Biochemist: The target is the DUF6455 domain-containing protein from Paracoccaceae, and the binder is an antibody Fv. I'll write H: and L: for its heavy and light chains, and residue numbers simply count along each chain as shown.

Target sequence: MIGYSETPLAWGLTRGMARVLGVNLAAAVVEGWLSRKELGHLVDRCEACSQKAACSAWLATAAGGPCPPVFCPNKSALEVLSLRH

Starting antibody, the first baseline: VH: DVQLQESGPSLVKPSQTLSLTCSVTGDSVDDHILSWIRKFPGNRLEYMGFVNLKGKVEYNPSLKSRISITRDTSKNQYYLDLNSVTTEDTATYYCANYLGNYWGQGTLVTVSA VL: DIVLTQSPATLSVTPGNSVSLSCRASQSIRSKLHWYQQKSHESPRLLIKYASTLESGIPSRFSGSGSGTDFTLSINSVETEDFGMYFCQQLYSLLFTFGGGTKLEIK

Co-folded model of the target and the binder:
């Protein structure tokens, strides 16, 4: 069944960007900083993003950088989460 | 498209408790981290505090002994209680989400004897 | 506490000209600064997120720049609808303080 798309690249980029910024997405949901609905939106924005190759390259060289790259559609959402996690 | 609307008294006497309600429509209160912000005469804005998705609160330290923010998921509302008010608490009170991209219209509360 | 100092307090401009508004933080807040517009009898309206990201639905004549302690909101070719108050807000440390505001008024 392909009732909803599994988007492993978009999901991997979403989690990877969060991890580089020190954000644990699962913990954020459990602790009340991120709704499941917004988690879905983060992944959807990465799926629709035209900069996936640039994102992969940035993630490969990032060492817990101070903020997401300017092109990232999740920049502001992840920066807010990095205050807590 | 979430919408926020403040309601409550426009006049409160000193030493009483100011109680305001924010009604949330278009989405569940459970999907938003929700805050109270006030604007004093003279255009100074003050962040009062927020309640997160699990009901945990954070308060401005200057208000911490007097403020309570709560919510009621069944009514899709969240609330501000500010105890022991003085005339210095006269302000326009706003409900807003944590990120600041949704705001209520604001309600002016005057504290006067 | 992180203090945000906005300057000038009042800025008079003829429509069609461009302006820059300053917000200075008392310590580095990296890029964790929002800009809001508030017109008379309205609620604040988010313009710029995280120093430089334009909020959806905001005209492209608005832009933000800066990091660390010095931040600028720029309005290219000011329109009559742009007059009002402008506030910066830091999101670096809880609880998110606001600057004192800049009033943009017609010259």
């Amino acid at each position: 069944m392909i009732g909803y798309s599994e988007t492993p690249l978009a999901w991997g980029l979403t989690r990877g960007m969060a991890r580089v910024l020190g954000v644990n997405l699962a913990a954020a949901v459990v602790e009340g900083w991120l709704s499941r609905k917004e988690l879905g939106h983060l992944v959807d924005r990465c799926e629709a993003c035209s900069q996936k190759a640039a994102c992969s390259a940035w993630l490969a060289t990032a060492a817990g950088g101070p903020c997401p790259p300017v092109f990232c559609p999740n920049k502001s959402a992840l920066e807010v989460l990095s205050l807590r996690h | 498209d979430v919408q926020l609307q403040e309601s409550g008294p426009s006049l409160v006497k000193p030493s009483q408790t100011l109680s305001l309600t924010c009604s949330v429509t278009g989405d569940s209160v459970d999907d938003h981290i929700l805050s109270w912000i006030r604007k004093f005469p003279g255009n100074r804005l003050e962040y009062m505090g927020f309640v997160n998705l699990k009901g945990k609160v954070e308060y401005n330290p200057s208000l911490k002994s007097r403020i309570s923010i709560t919510r009621d998921t069944s009514k899709n509302q969240y609330y501000l209680d500010l105890n022991s008010v003085t005339t210095e608490d006269t302000a326009t009170y706003y409900c807003a989400n944590y990120l600041g991209n949704y705001w209520g219209q604001g309600t002016l509360v005057t504290v006067s004897a | 506490d992180i203090v945000l100092t906005q300057s000038p307090a009042t800025l008079s401009v003829t429509p069609g000209n461009s302006v820059s508004l300053s917000c200075r933080a008392s310590q580095s807040i990296r890029s964790k600064l929002h800009w809001y517009q508030q017109k008379s009898h309205e609620s604040p309206r988010l313009l710029i997120k995280y120093a430089s990201t334009l909020e959806s639905g905001i005209p492209s004549r608005f832009s933000g720049s800066g990091s660390g302690t010095d931040f600028t909101l720029s309005i290219n070719s000011v329109e009559t609808e742009d007059f009002g108050m402008y506030f910066c807000q830091q999101l670096y440390s809880l609880l998110f303080t606001f600057g004192g505001g800049t009033k943009l008024e017609i010259k």

The structures and the shifts in binding we discuss are a computational model's predictions; nobody has observed them in an experiment.

Biochemist: Take the mutant H:N52->T + H:L53->D + H:Y98->H, with two changes in CDR-H2 and one in CDR-H3. Would it bind the target weaker than the baseline, or stronger?

Structural biologist: Much weaker, the model predicts, so the baseline stays. There, H:N52 hydrogen-bonds to the backbone of target E31, H:L53 packs on target L34 and its neighbors, and H:Y98 packs on target V80. The mutant settles into no trustworthy pose, so its contacts can't be compared. A charged aspartate replacing a greasy leucine beside L34 is a plausible problem, but the three changes can't be separated.

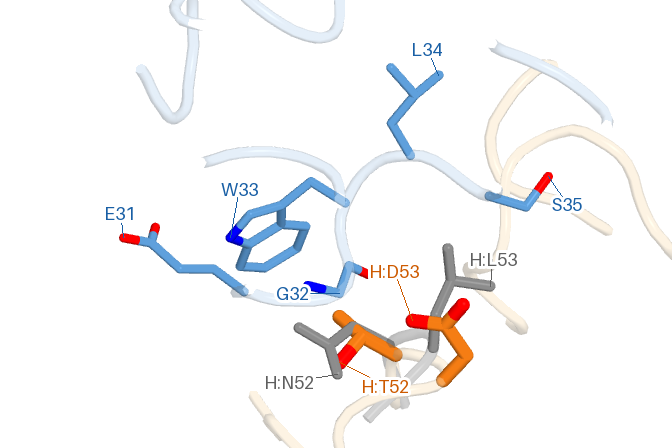
Close-up of H:L53->D and H:N52->T by target residues E31, G32, W33, L34 and S35, with old side chains in gray, new ones in orange and the target in blue. Only one of the repeated predictions is pictured each time, with dashes for its possible hydrogen bonds; the description keeps to bonds found in a majority of the models.

Biochemist: Does the H:L53->F + L:L91->F + L:L94->Q mutant gain or lose affinity? The light-chain changes are both in CDR-L3.

Structural biologist: It is predicted to lose affinity, and the baseline stays. Locally, little looks wrong: H:F53 keeps the backbone-to-backbone hydrogen bond with target G32 and adds packing on W33, while L:F91 now packs on target L83. L:Q94 has no steady contact. But the pose shifts, and L:Y50 loses its packing on target E79 and V80 and its hydrogen bond to V80's backbone. That loss probably outweighs the added aromatic contact.

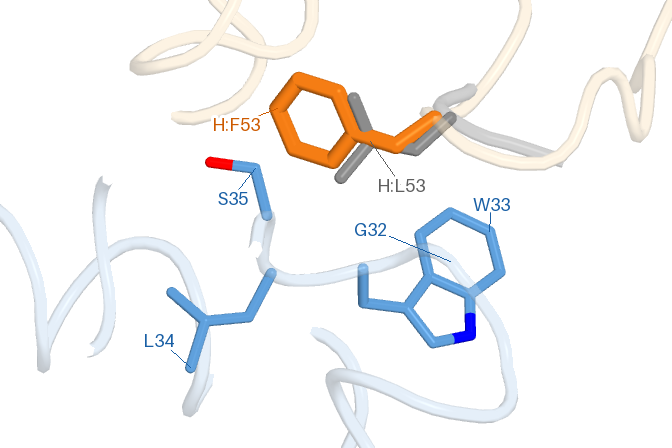
Close-up of H:L53->F beside target residues G32, W33, L34 and S35.

Biochemist: What would you expect L:T53->S, in CDR-L2, to do to the strength of binding, if anything?

Structural biologist: Probably nothing, by the model's estimate, and the change isn't carried forward. L:T53 only grazes target K75, and the serine only grazes K75 and E79. Elsewhere, H:Y98 and L:Y50 move from target V80 to L83, while L:F96 lets go of L83. Swapping one small polar side chain for another at the edge seems to matter little.

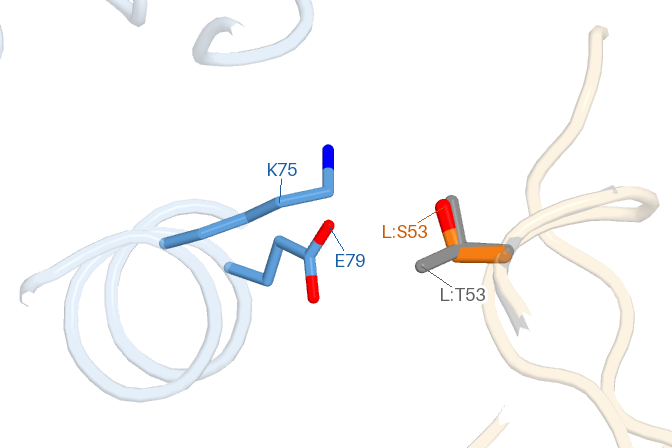
Close-up of L:T53->S near target residues K75 and E79, with the old binder laid onto the new pose.

Biochemist: What does H:L53->V + H:Y98->F + L:S93->T do to binding?

Structural biologist: It weakens binding, according to the prediction, so the baseline is unchanged. H:V53 keeps the backbone bond to target G32 but no longer packs on S35, which fits a shorter side chain. H:F98 leaves V80 for target W33 and L83. L:T93, like the serine before it, touches nothing steadily. L:K49 gains a salt bridge with target E79, yet L:Y50 loses its hold on V80. No single change can be blamed.

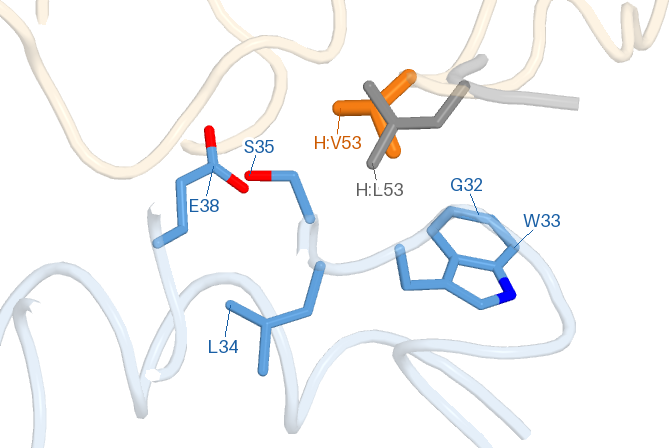
Close-up of H:L53->V with target residues G32, W33, L34, S35 and E38.

Biochemist: Hypothetically, would H:N52->P alone make this binder worse at binding the target, or better?

Structural biologist: Much worse, the model suggests, and the baseline stays. H:N52 bonds through its side chain to the backbone of target E31 and packs on G32 and W33. With proline, the model finds no pose it trusts. Proline's side chain can't hydrogen-bond, so losing that link is a likely reason.

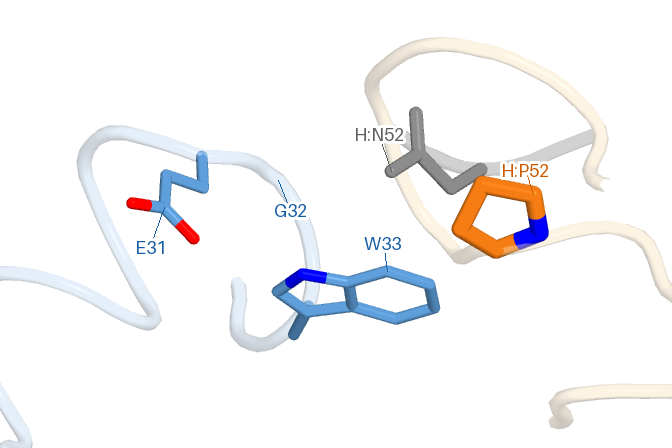
Close-up of H:N52->P near target residues E31, G32 and W33.

Biochemist: Now H:D31->H + L:T53->E + L:L94->S, spread over CDR-H1, CDR-L2 and CDR-L3. Weaker than the baseline, or stronger?

Structural biologist: Probably neither; the prediction is roughly equal, so none of the three is kept. L:E53 forms a salt bridge with target K75, though target E79, another negative charge, is close by. H:H31 loses the slight contact H:D31 had with target K37, and L:S94 has no steady contact. The new salt bridge may be offset by changes elsewhere, but this mutant can't show which.

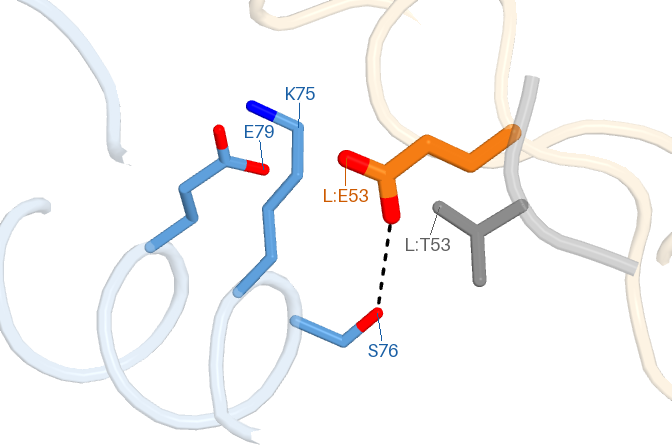
Close-up of L:T53->E beside target residues K75, S76 and E79.

Biochemist: Keep H:D31 and try L:T53->E + L:L94->T. Does that mutant gain or lose affinity?

Structural biologist: It is predicted to gain affinity, and both changes enter the baseline. L:E53 again packs on target K75 and pairs with its opposite charge, again with E79 nearby. L:T94 grazes target R84 just as the leucine did. The salt bridge is the likeliest source of the gain, but the same glutamate only broke even in the previous mutant, so its credit is provisional.

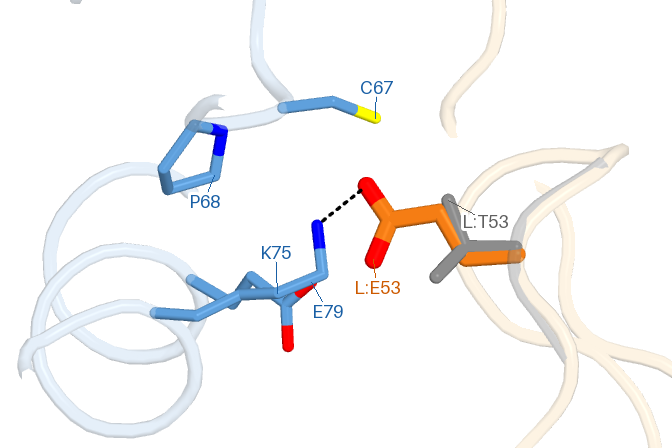
Close-up of L:T53->E near target residues C67, P68, K75 and E79, with the old binder laid onto the new pose.

Biochemist: On that new baseline, what would you expect H:I33->P, in CDR-H1, to do to the strength of binding?

Structural biologist: Probably weaken it, the model says, so isoleucine stays. Both residues pack on target W33. L:F96 even gains packing on target L83, while L:E53 stops packing on K75. Proline is smaller than isoleucine and may cover W33 less well, though the contacts alone don't settle it.

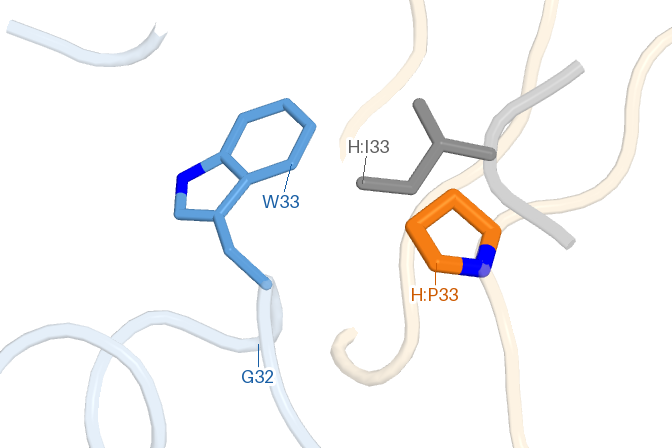
Close-up of H:I33->P facing target residues G32 and W33.

Biochemist: And H:I33->P + H:N101->E, which adds a change in CDR-H3? What does it do to binding?

Structural biologist: It weakens binding in the prediction, and the baseline holds. H:P33 still packs on W33, and residue H:101 has no steady target contact as either asparagine or glutamate. The contacts don't explain the loss. It does agree with the previous result for proline at H:33, but the share due to H:E101 is unknown.

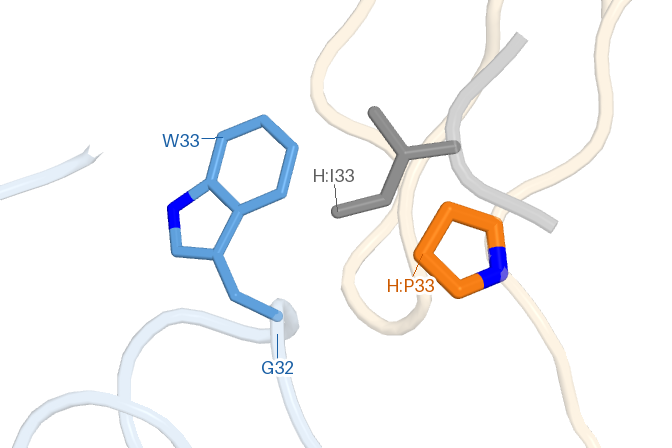
Close-up of H:I33->P with target residues G32 and W33.

Biochemist: Would L:K32->R, in CDR-L1, make the binder worse or better?

Structural biologist: Neither, as far as the model can tell, so lysine remains for now. L:K32 only brushes target S82 and L83, whereas L:R32 hydrogen-bonds to S82. Against that, L:E53 loses its salt bridge with K75 and L:Y50 its hydrogen bond to E79's backbone. H:D27 gains a salt bridge with target K37. With positive charge kept at L:32, these gains and losses may roughly cancel.

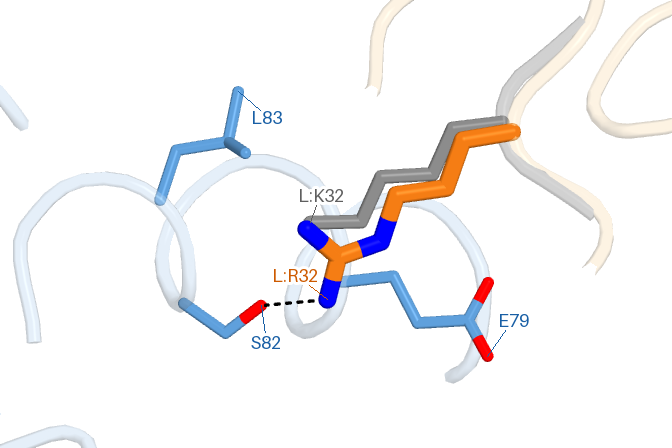
Close-up of L:K32->R near target residues E79, S82 and L83, with the old binder laid onto the new pose.

Biochemist: Then H:F50->L in CDR-H2. Would it bind weaker than the baseline, or stronger?

Structural biologist: Probably neither; the predicted strength is about equal, and phenylalanine stays. Both side chains pack on target W33, so a greasy residue seems to be enough here, aromatic or not. New contacts also appear, including a salt bridge from H:D30 to target K37, without a predicted benefit.

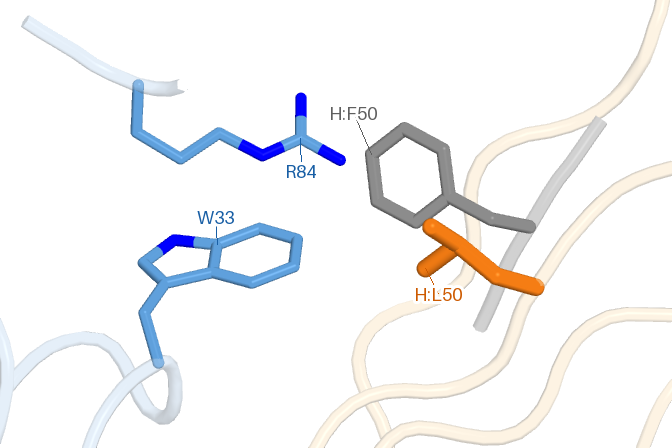
Close-up of H:F50->L beside target residues W33 and R84.

Biochemist: Does H:L99->A, in CDR-H3, gain or lose affinity?

Structural biologist: It is predicted to gain affinity, so alanine joins the baseline. That is surprising from the contacts: H:L99 packs on target V80, and H:A99 merely grazes it. Perhaps less bulk lets the surroundings fit better, but the contacts don't show that.

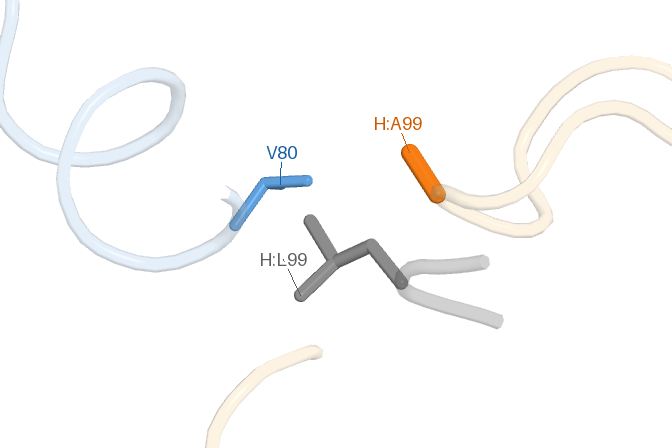
Close-up of H:L99->A near target residue V80.

Biochemist: With H:A99 in place, what would you expect from L:K32->R + L:Y50->F + L:T94->S?

Structural biologist: Probably stronger binding, on the model's reckoning, and all three changes are carried forward. L:R32 keeps the hydrogen bond to S82's backbone and adds packing on target L83. L:F50 gives up a hydrogen bond to V80's backbone but packs on V80 and L83 as well as E79. L:S94, like the threonine, has no steady contact. Greasier packing at L:50 may help, but L:K32->R was neutral alone on an earlier baseline, and the trio can't be divided.

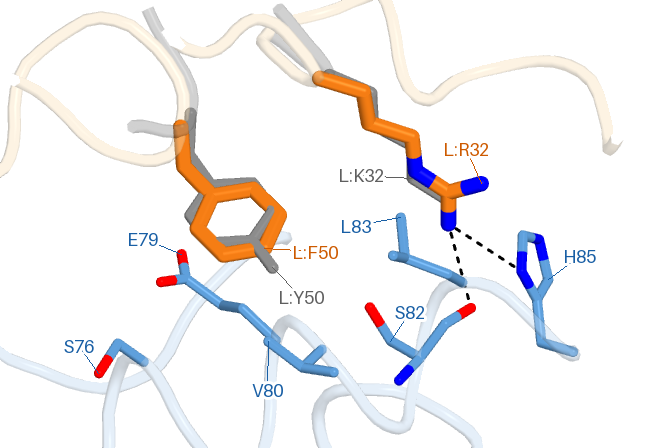
Close-up of L:Y50->F and L:K32->R among target residues S76, E79, V80, S82, L83 and H85.

Biochemist: What does H:Y98->V do to binding?

Structural biologist: It weakens binding, the model predicts, so tyrosine stays. H:Y98 packs on target V80, while H:V98 makes no steady contact at all. Valine is smaller and lacks the aromatic ring, so it probably can't fill the same space.

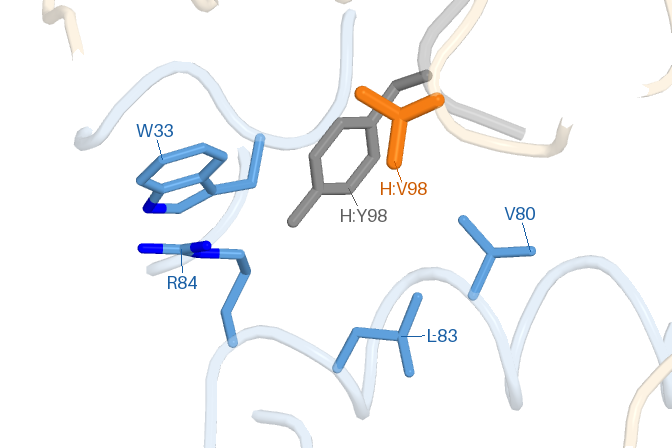
Close-up of H:Y98->V near target residues W33, V80, L83 and R84.

Biochemist: Would H:D30->S + H:E58->D + L:F50->N make the binder worse or better?

Structural biologist: Much worse, by prediction, and the baseline is kept. H:E58 has a salt bridge with target R84 that the shorter aspartate doesn't make. L:N50 only grazes E79, where L:F50 packs on E79, V80 and L83. H:S30 loses a faint contact with target K37. Losing both a charge pair and a greasy patch probably hurts, but their shares are unknown.

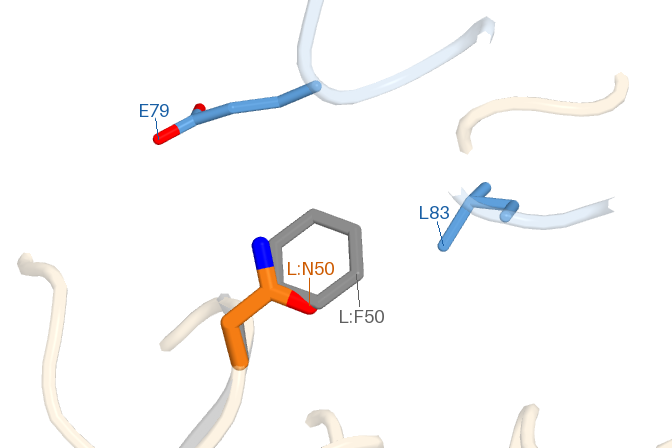
Close-up of L:F50->N by target residues E79 and L83, with the old binder laid onto the new pose.

Biochemist: How about L:R30->G in CDR-L1: weaker than the baseline, or stronger?

Structural biologist: Probably neither; the model calls it about even, and arginine stays. L:R30 barely reaches target H85, and glycine doesn't reach it steadily. There was little contact to lose.

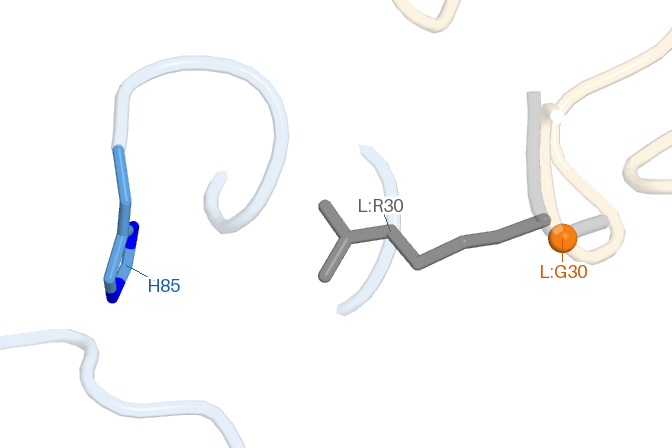
Close-up of L:R30->G near target residue H85.

Biochemist: And H:K54->M + L:R32->Y + L:E53->R? Does that mutant gain or lose affinity?

Structural biologist: It is predicted to lose a great deal, so the baseline stands. H:M54 still packs on target G32. L:Y32 packs on L83 and H85 but loses the hydrogen bond to S82's backbone. L:R53 swaps the salt bridge with K75 for one with E79, which leaves two positive charges close together, a likely cost. H:Y98 and L:F50 also lose their packing on V80. The three changes remain entangled.

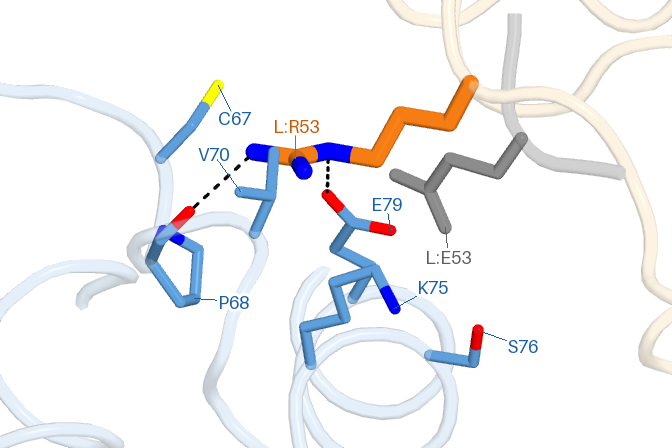
Close-up of L:E53->R among target residues C67, P68, V70, K75, S76 and E79.

Biochemist: So which design comes out on top?

Structural biologist: The one carrying H:L99->A + L:K32->R + L:Y50->F + L:T53->E + L:L94->S. It is predicted to bind far more strongly than the starting antibody.

Final design: VH: DVQLQESGPSLVKPSQTLSLTCSVTGDSVDDHILSWIRKFPGNRLEYMGFVNLKGKVEYNPSLKSRISITRDTSKNQYYLDLNSVTTEDTATYYCANYAGNYWGQGTLVTVSA VL: DIVLTQSPATLSVTPGNSVSLSCRASQSIRSRLHWYQQKSHESPRLLIKFASELESGIPSRFSGSGSGTDFTLSINSVETEDFGMYFCQQLYSSLFTFGGGTKLEIK

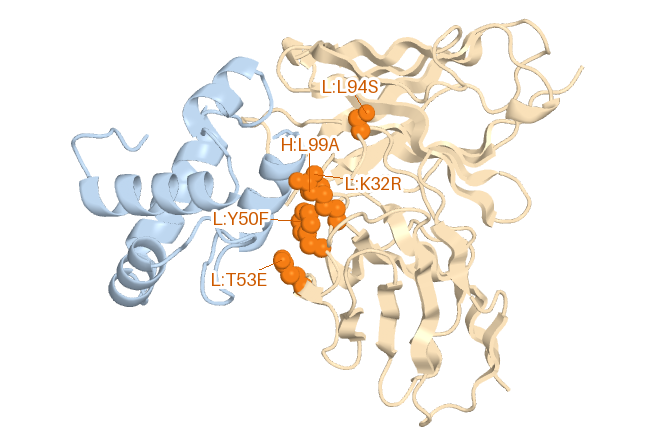
The whole final complex, with the target in pale blue, the binder in pale orange and the side chains that differ from the start as orange spheres.

Biochemist: What does this target want from a binder?

Structural biologist: On the heavy chain, the predictions favor greasy side chains at H:33 and H:50 against target W33; leucine does as well as phenylalanine at H:50. They favor asparagine at H:52 to bond with E31's backbone, and tyrosine at H:98 to pack on V80. At H:99, small alanine beats leucine. Leucine at H:53 and glutamate at H:58, paired with R84, look worth keeping, though their replacements were only tested alongside other changes.

On the light chain, the modelled interface suits a greasy L:50 against V80 and L83, a positive L:32 near S82, and a negative L:53 facing K75. That advice is softer, because much of it rests on combined changes. L:30 and L:94 make little contact, and glycine at L:30 costs nothing noticeable.

What to avoid, on these predictions: proline at H:33 or H:52, and valine at H:98. Be wary, too, of a positive charge at L:53 or a polar asparagine at L:50, since both appeared only in mutants that fared much worse.